# A nanobody against an L,D-transpeptidase

A histidine sits on a loop at the site examined here, in the company of tryptophans and acidic side chains. The target is an L,D-transpeptidase from Eubacteriales, possibly a single domain of it, and the binder is a 119-residue nanobody. Every structure and every change in binding described below is computed, not measured.

Target sequence: NTYAEVDMSAQHMWYVQNGQVVLETDVVTGEPIPSRITPEGVYSLMWKQRDATLVGDIKPETGKPEYETDVAYWMQVTSSGVGFHDAIWQTAFGGTLYQISGTGSHGCINMPLDQAGALFNMIEPGIPVIFHW

Starting nanobody: QVQLQESGGGLVQAGGSLRLSCAASGITISGYNMAWYRQTPGKQRERIAIIYRSGSIKYVDSVKGRFTISRDDAKNTMYLQMNSLIPEDTAVYYCNLYIISEYEGLSFWGRGTQVTVSS

The predicted pose of the binder on its target:
């Protein structure tokens, strides 16, 4: 009875430990277009890492990635690079923010810094992670 | 199977130098970020230097000017030159190869090498 849950319709996440909600927060998930939408499903945390850098696609016209973003807490969920992380560039979370072009993520679950850190300290590889609408 | 093998650690007097190496097998390093992390007992492992797949380099402030990260793609090896060592640099040093992109999310670690700086 320990798991993480992301409700993409609500733009909210919970961490449940031994049947008790011990963490919850609004999030921003992937922009709802085919290339960015957060994939619903039942997963397990794969690995976690401090002080990581997320990289976007290499742009053909420049030879450089679309983005290079430093995060303090990376928690990998899918093999294709979707996970939880802090998003210090965001001033607000939740609501319909994910639907706004340039505000929704490229698939990841963007979290406030303190909440990403708290999750990082509690979640371990193998713990179930559910992304749903 | 991907393996990362660190070498070059050991005991050194304060003010001394060490050169760490990280040889990779089972994966070609040129497509990935490579980093050095270090860890002291009871603390989280922290990134101290990174060389991105683009060739860009970053250091944390505590090692800037003293440590130099480099990579040799032909030898499939990353290095950390550590100069002007101080006792606070004592830690287990880990080689890390990773990418977090829209196509891949992977991270591999070496077993670590101990660096001990005596006063």
């Amino acid at each position: 009875n320990t798991y993480a849950e992301v409700d993409m319709s609500a733009q909210h996440m919970w961490y449940v430990q031994n049947g008790q909600v011990v963490l919850e927060t609004d999030v921003v998930t992937g922009e709802p277009i085919p290339s960015r939408i957060t994939p619903e499903g039942v997963y397990s945390l794969m690995w976690k890492q401090r002080d990581a850098t997320l990289v976007g696609d290499i742009k053909p016209e420049t030879g450089k990635p679309e983005y290079e973003t430093d995060v303090a807490y990376w928690m990998q969920v899918t093999s294709s690079g979707v996970g939880f992380h802090d998003a210090i560039w965001q001033t607000a979370f939740g609501g319909t923010l994910y639907q706004i072009s340039g505000t929704g993520s490229h698939g990841c679950i963007n979290m406030p810094l303190d909440q990403a850190g708290a999750l990082f300290n509690m979640i371990e590889p193998g713990i179930p992670v559910i992304f749903h609408w | 199977q991907v393996q990362l093998q660190e070498s070059g650690g050991g005991l050194v007097q304060a003010g001394g130098s060490l050169r760490l190496s990280c040889a990779a097998s089972g994966i070609t390093i040129s497509g990935y970020n490579m980093a050095w992390y270090r860890q002291t007992p009871g603390k989280q492992r922290e990134r101290i230097a990174i060389i991105y797949r683009s060739g860009s380099i970053k250091y944390v402030d505590s090692v800037k000017g003293r440590f130099t990260i480099s990579r040799d793609d032909a030898k499939n090896t990353m290095y950390l030159q550590m100069n002007s060592l101080i006792p606070e640099d004592t830690a287990v040093y880990y080689c890390n190869l990773y990418i977090i992109s829209e196509y891949e999310g992977l991270s591999f670690w070496g077993r670590g090498t101990q660096v001990t700086v005596s006063s």

Numbering runs sequentially along each chain and follows no antibody scheme. Each mutant is made from, and compared with, the best design so far, called the working design.

## CDR3 along the target's strands and loops

The Y103F mutant is predicted to be a much weaker binder than the starting design. Binder Y103 lies against target D57 and hydrogen-bonds to it. Phenylalanine, lacking the hydroxyl, settles instead near target S80, G81 and V82. The pose shifts, and framework Y37 loses its hold on target Q49 and R50. This wider rearrangement may matter more than the missing hydroxyl bond itself.

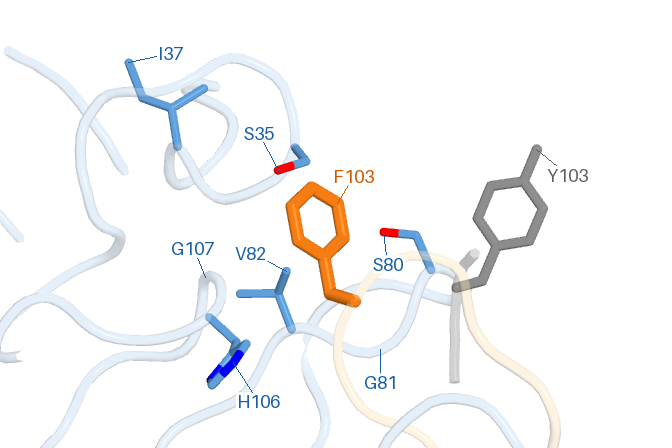
Y103F near target S80, G81 and V82, with the old binder laid onto the new pose; the old side chain is gray, the new one orange and the target blue. Each close-up shows one of several predicted models, with close polar atoms joined by dashes; the text goes by what most predictions agree on, which may be fewer bonds.

The predicted affinity conferred by Y98F with E104D exceeds that of the working design. In CDR3, F98 gives up the tyrosine's hydrogen bond to the backbone of target T53 and packs against both A52 and T53. Residue 104 only grazes target S79 to G81, before and after. Elsewhere, binder R47 gains a salt bridge to target D70, while binder Y52 trades its hydrogen bond to T53 for one to D70 and joins S54 in contacting target E68. This mutant cannot apportion the credit, and both substitutions are carried forward.

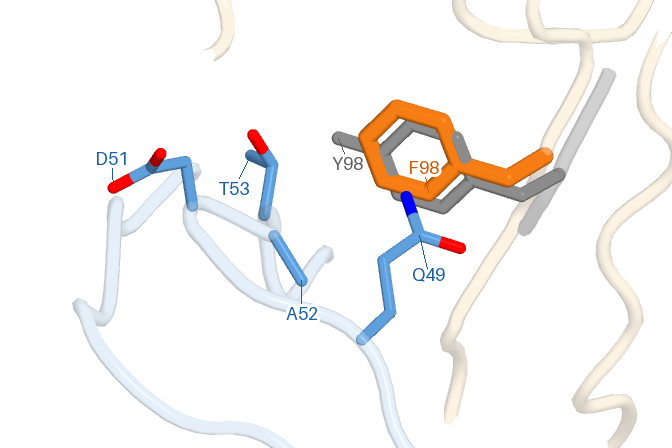
Y98F beside target Q49, D51, A52 and T53.

Following F98H and E102R, the binder is expected to bind far less tightly. The pose changes, with the more polar H98 leaving target A52 and T53 for V55. Binder E102 hydrogen-bonds to target Y67 and H106, despite lying near the like charges of D57 and E66. Arginine might seem to suit those acids, yet it makes only a backbone hydrogen bond to target S80. Either substitution could be responsible.

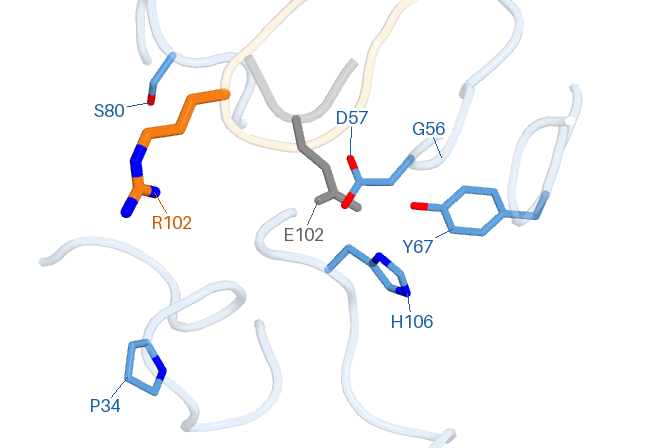
E102R among target D57, Y67, S80 and H106.

S107W likely makes the nanobody a far looser binder. The small CDR3 serine rests on target W47 and hydrogen-bonds to Q49. With tryptophan, no reliable complex emerges, which suggests too little room for so large a ring.

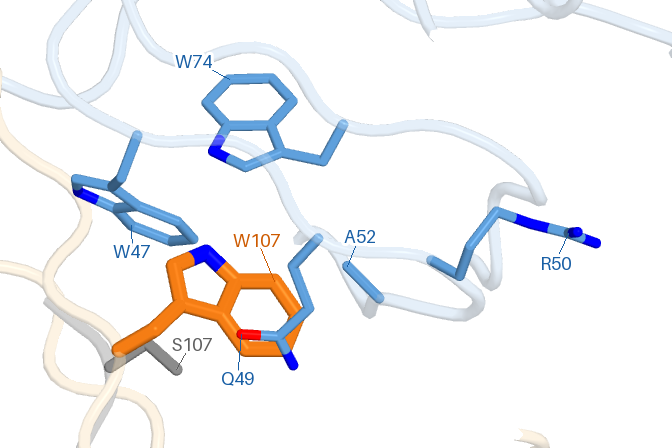
S107W near target W47 and Q49, with the mutant laid onto the earlier pose.

For predicted binding, Y103S is about neutral, and the working design keeps its tyrosine. Serine loses the contacts with target D57 and merely brushes S79 and S80. The D57 hydrogen bond thus appears dispensable, and the trouble with Y103F more plausibly lies in a wholly nonpolar ring favoring another arrangement.

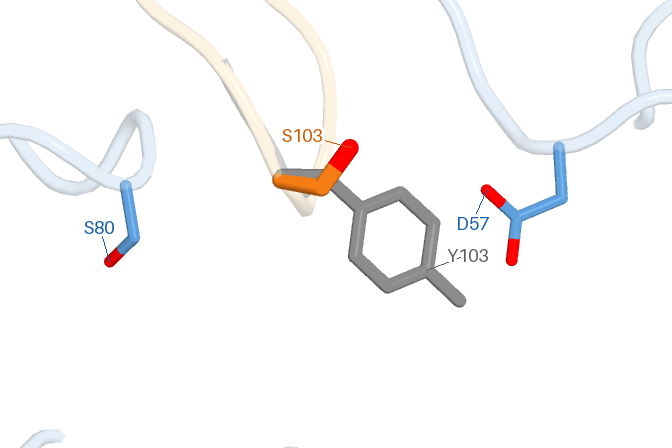
Y103S with target D57 and S80.

## CDR2 at the acidic patch

Once Y52R and E102P are made, the modelled interaction is roughly preserved, and neither is adopted. In CDR2, Y52 packs on target T53, E68 and D70 and hydrogen-bonds to D70. Arginine still lies against T53 and E68, forms a salt bridge to D70 and hydrogen-bonds to T53. Binder S56 also gains a hydrogen bond to E68. Meanwhile, P102 forfeits the glutamate's bonds to target Y67 and H106 but removes a charge near D57. Gains and losses may cancel.

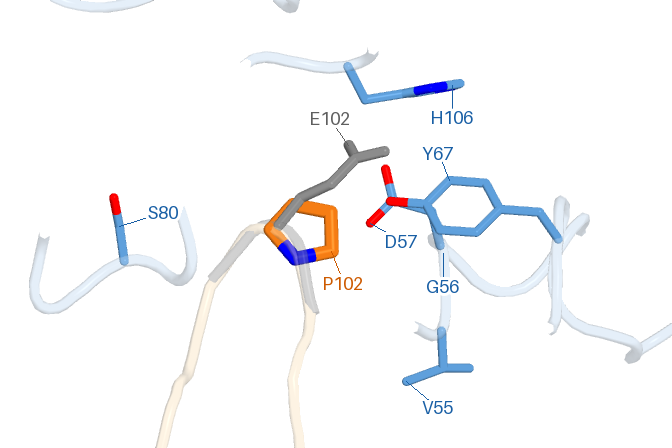
E102P near target D57, Y67 and H106.

The Y52F mutant is a much weaker binder in the prediction. Its ring still packs on target T53 and E68, but contact with D70 disappears. Binder S54 also loses its bond to E68, F98 leaves target A52, and I99 leaves target V55. A hydrogen-bond donor at position 52 may therefore help seat both CDR2 and CDR3.

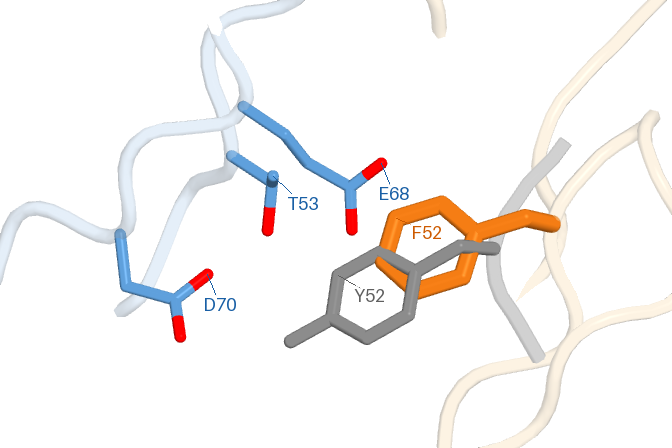
Y52F with target T53, E68 and D70.

## The middle of CDR3

The computed affinity conferred by I100L trails far behind that of the working design. Binder I100 nestles against target W47, L54 and W74, while its backbone pairs with that of V55. Leucine is similarly hydrophobic, yet yields no dependable pose. Shape probably matters here: isoleucine branches closer to the backbone, which favors an extended chain and may fit this patch better.

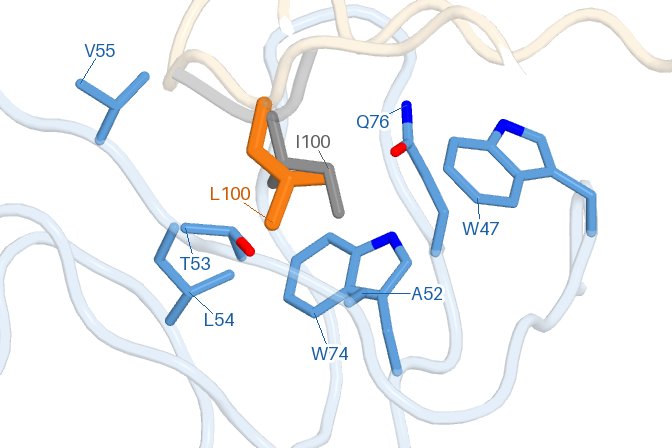
I100L by target W47, L54, V55 and W74, with the mutant laid onto the earlier pose.

Following D104E, the binder is predicted to bind more tightly, and this becomes the working design. Both acids only skim target S79, S80 and G81, so the contacts do not explain the gain. Because the original glutamate is restored, Y98F is now the sole difference from the start and can be credited with an improvement of its own.

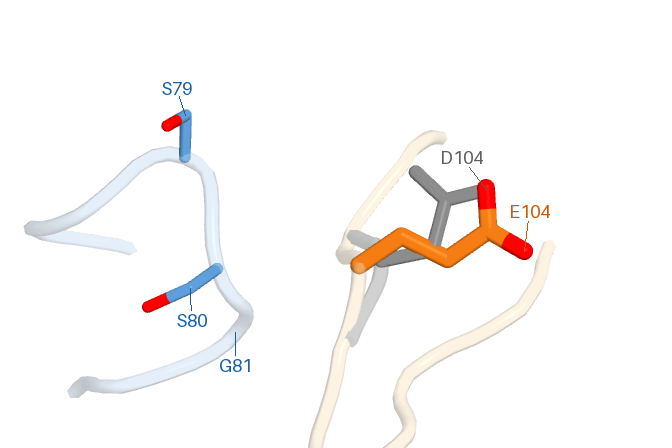
D104E beside target S79, S80 and G81.

S101Y likely makes binding much looser. The binder's serine has only glancing contact with target V55, S80 and G81. Tyrosine packs on V55, but binder I99 loses that same partner, E102 loses its hydrogen bond to target H106, and Y103 its bond to D57. The bulky ring seems to gain its contact by displacing its neighbors.

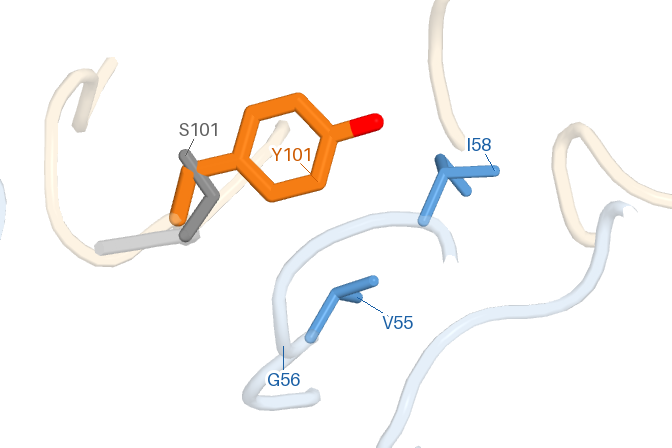
Y at position 101, from S101Y, next to target V55, G56 and I58.

## Around target T53 and W47

For predicted binding, Y52N is strongly detrimental. Asparagine can donate hydrogen bonds, but it hardly reaches target D51 and T53 and loses the tyrosine's contacts with E68 and D70. Taken with the phenylalanine and arginine mutants, this suggests that binder position 52 needs both length and a polar tip.

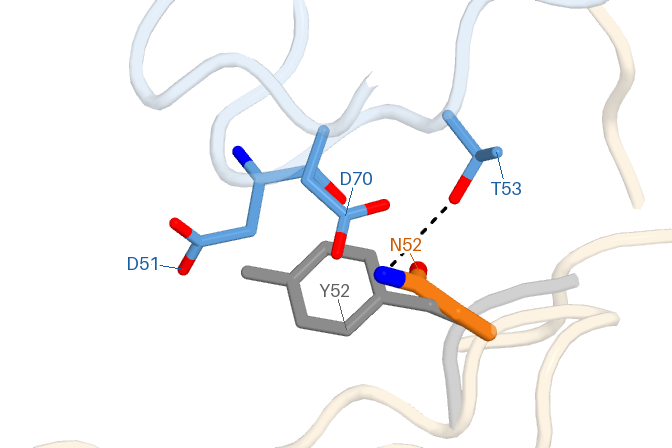
Y52N with target D51, T53 and D70, the old binder laid onto the new pose.

Once N33T and S107L are made, the modelled interaction is severely undermined, and no trustworthy pose remains. In CDR1, N33 makes only slight contact with target T53, whereas S107 engages target W47 and Q49. Leucine is bulkier than serine and its side chain cannot hydrogen-bond. That fits the S107W result, although N33T may also contribute.

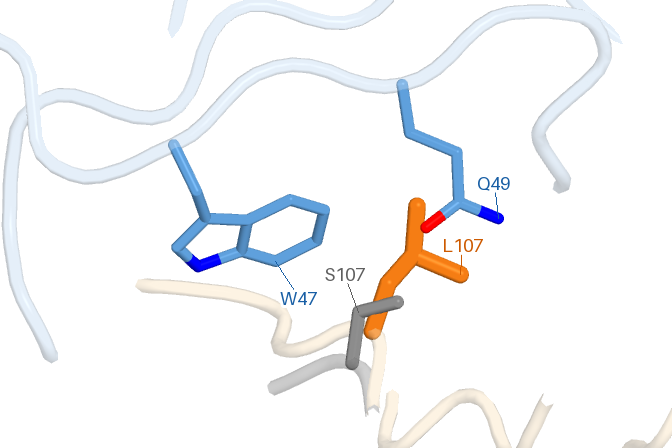
S107L near target W47 and Q49, with the mutant laid onto the earlier pose.

The L106D mutant is predicted to be a far weaker binder. The CDR3 leucine just grazes target W47 and Q76, and aspartate grazes only W47, so the contacts explain little. A charge beside the tryptophan may be costly, or leucine may support the loop's shape.

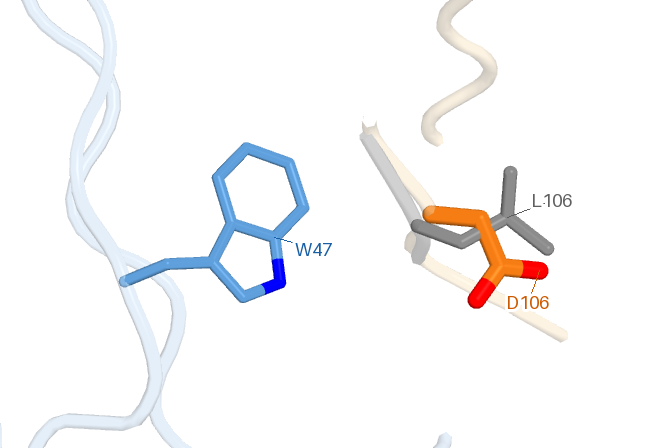
L106D beside target W47.

## CDR2 beside E68 and D70

The predicted affinity conferred by R53L exceeds that of the working design, and the substitution is kept. Binder R53 packs on target V55 and hydrogen-bonds to the backbone of G56. Leucine instead lies against target P65, and the backbones of binder residues 53 and 54 now hydrogen-bond to target E68. Binder E102 also no longer sits close to target E66. A compact nonpolar side chain suits a proline ring and may let CDR2 settle closer to E68.

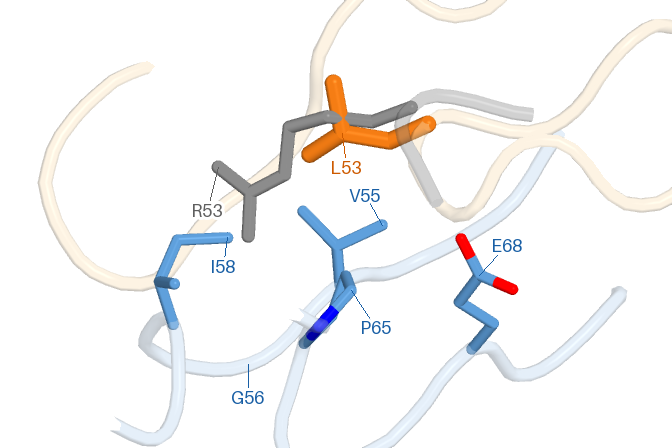
R53L among target V55, G56, P65 and E68.

Following K58R, the binder is expected to bind about as tightly as the working design, which retains lysine. Either side chain at this CDR2 position forms a salt bridge with target D70, suggesting that the charge matters more than its carrier.

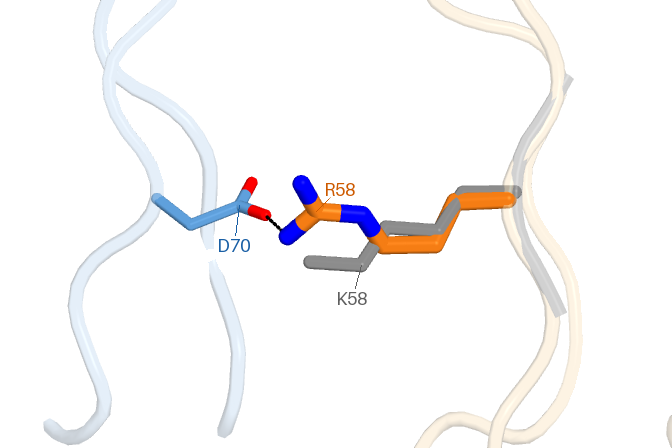
K58R with target D70.

## What the target wants

The best design carries R53L and Y98F. Its interface is confidently modelled, and its predicted binding is far better than that of the start.

Final nanobody: QVQLQESGGGLVQAGGSLRLSCAASGITISGYNMAWYRQTPGKQRERIAIIYLSGSIKYVDSVKGRFTISRDDAKNTMYLQMNSLIPEDTAVYYCNLFIISEYEGLSFWGRGTQVTVSS

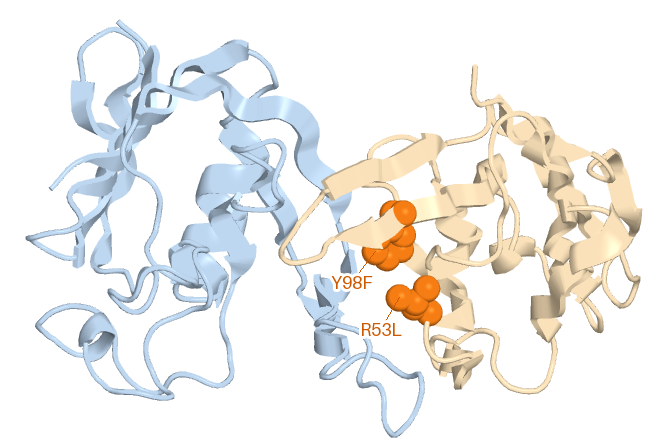
The final complex, with the target pale blue, the binder pale orange and the side chains at L53 and F98 as orange spheres.

The predictions favor a CDR3 that fits the target's strands closely: phenylalanine at 98 against A52 and T53, isoleucine at 100 against W47, L54 and W74, and a small serine at 107 beside W47 and Q49. Binder Y37, Q44, R47, N96 and W109, never varied here, complete the contacts along target Q49 to T53.

In CDR2, they favor a long side chain with a donor tip at 52 and a positive charge at 58, both facing target D70. Leucine at 53 suits target P65, with binder S54 bonding to E68.

Binder position 103 accepts tyrosine or serine, and 104 does better with glutamate than aspartate. The predictions argue against bulk at 101 or 107, leucine at 100, phenylalanine at 52 or 103, asparagine at 52 and aspartate at 106.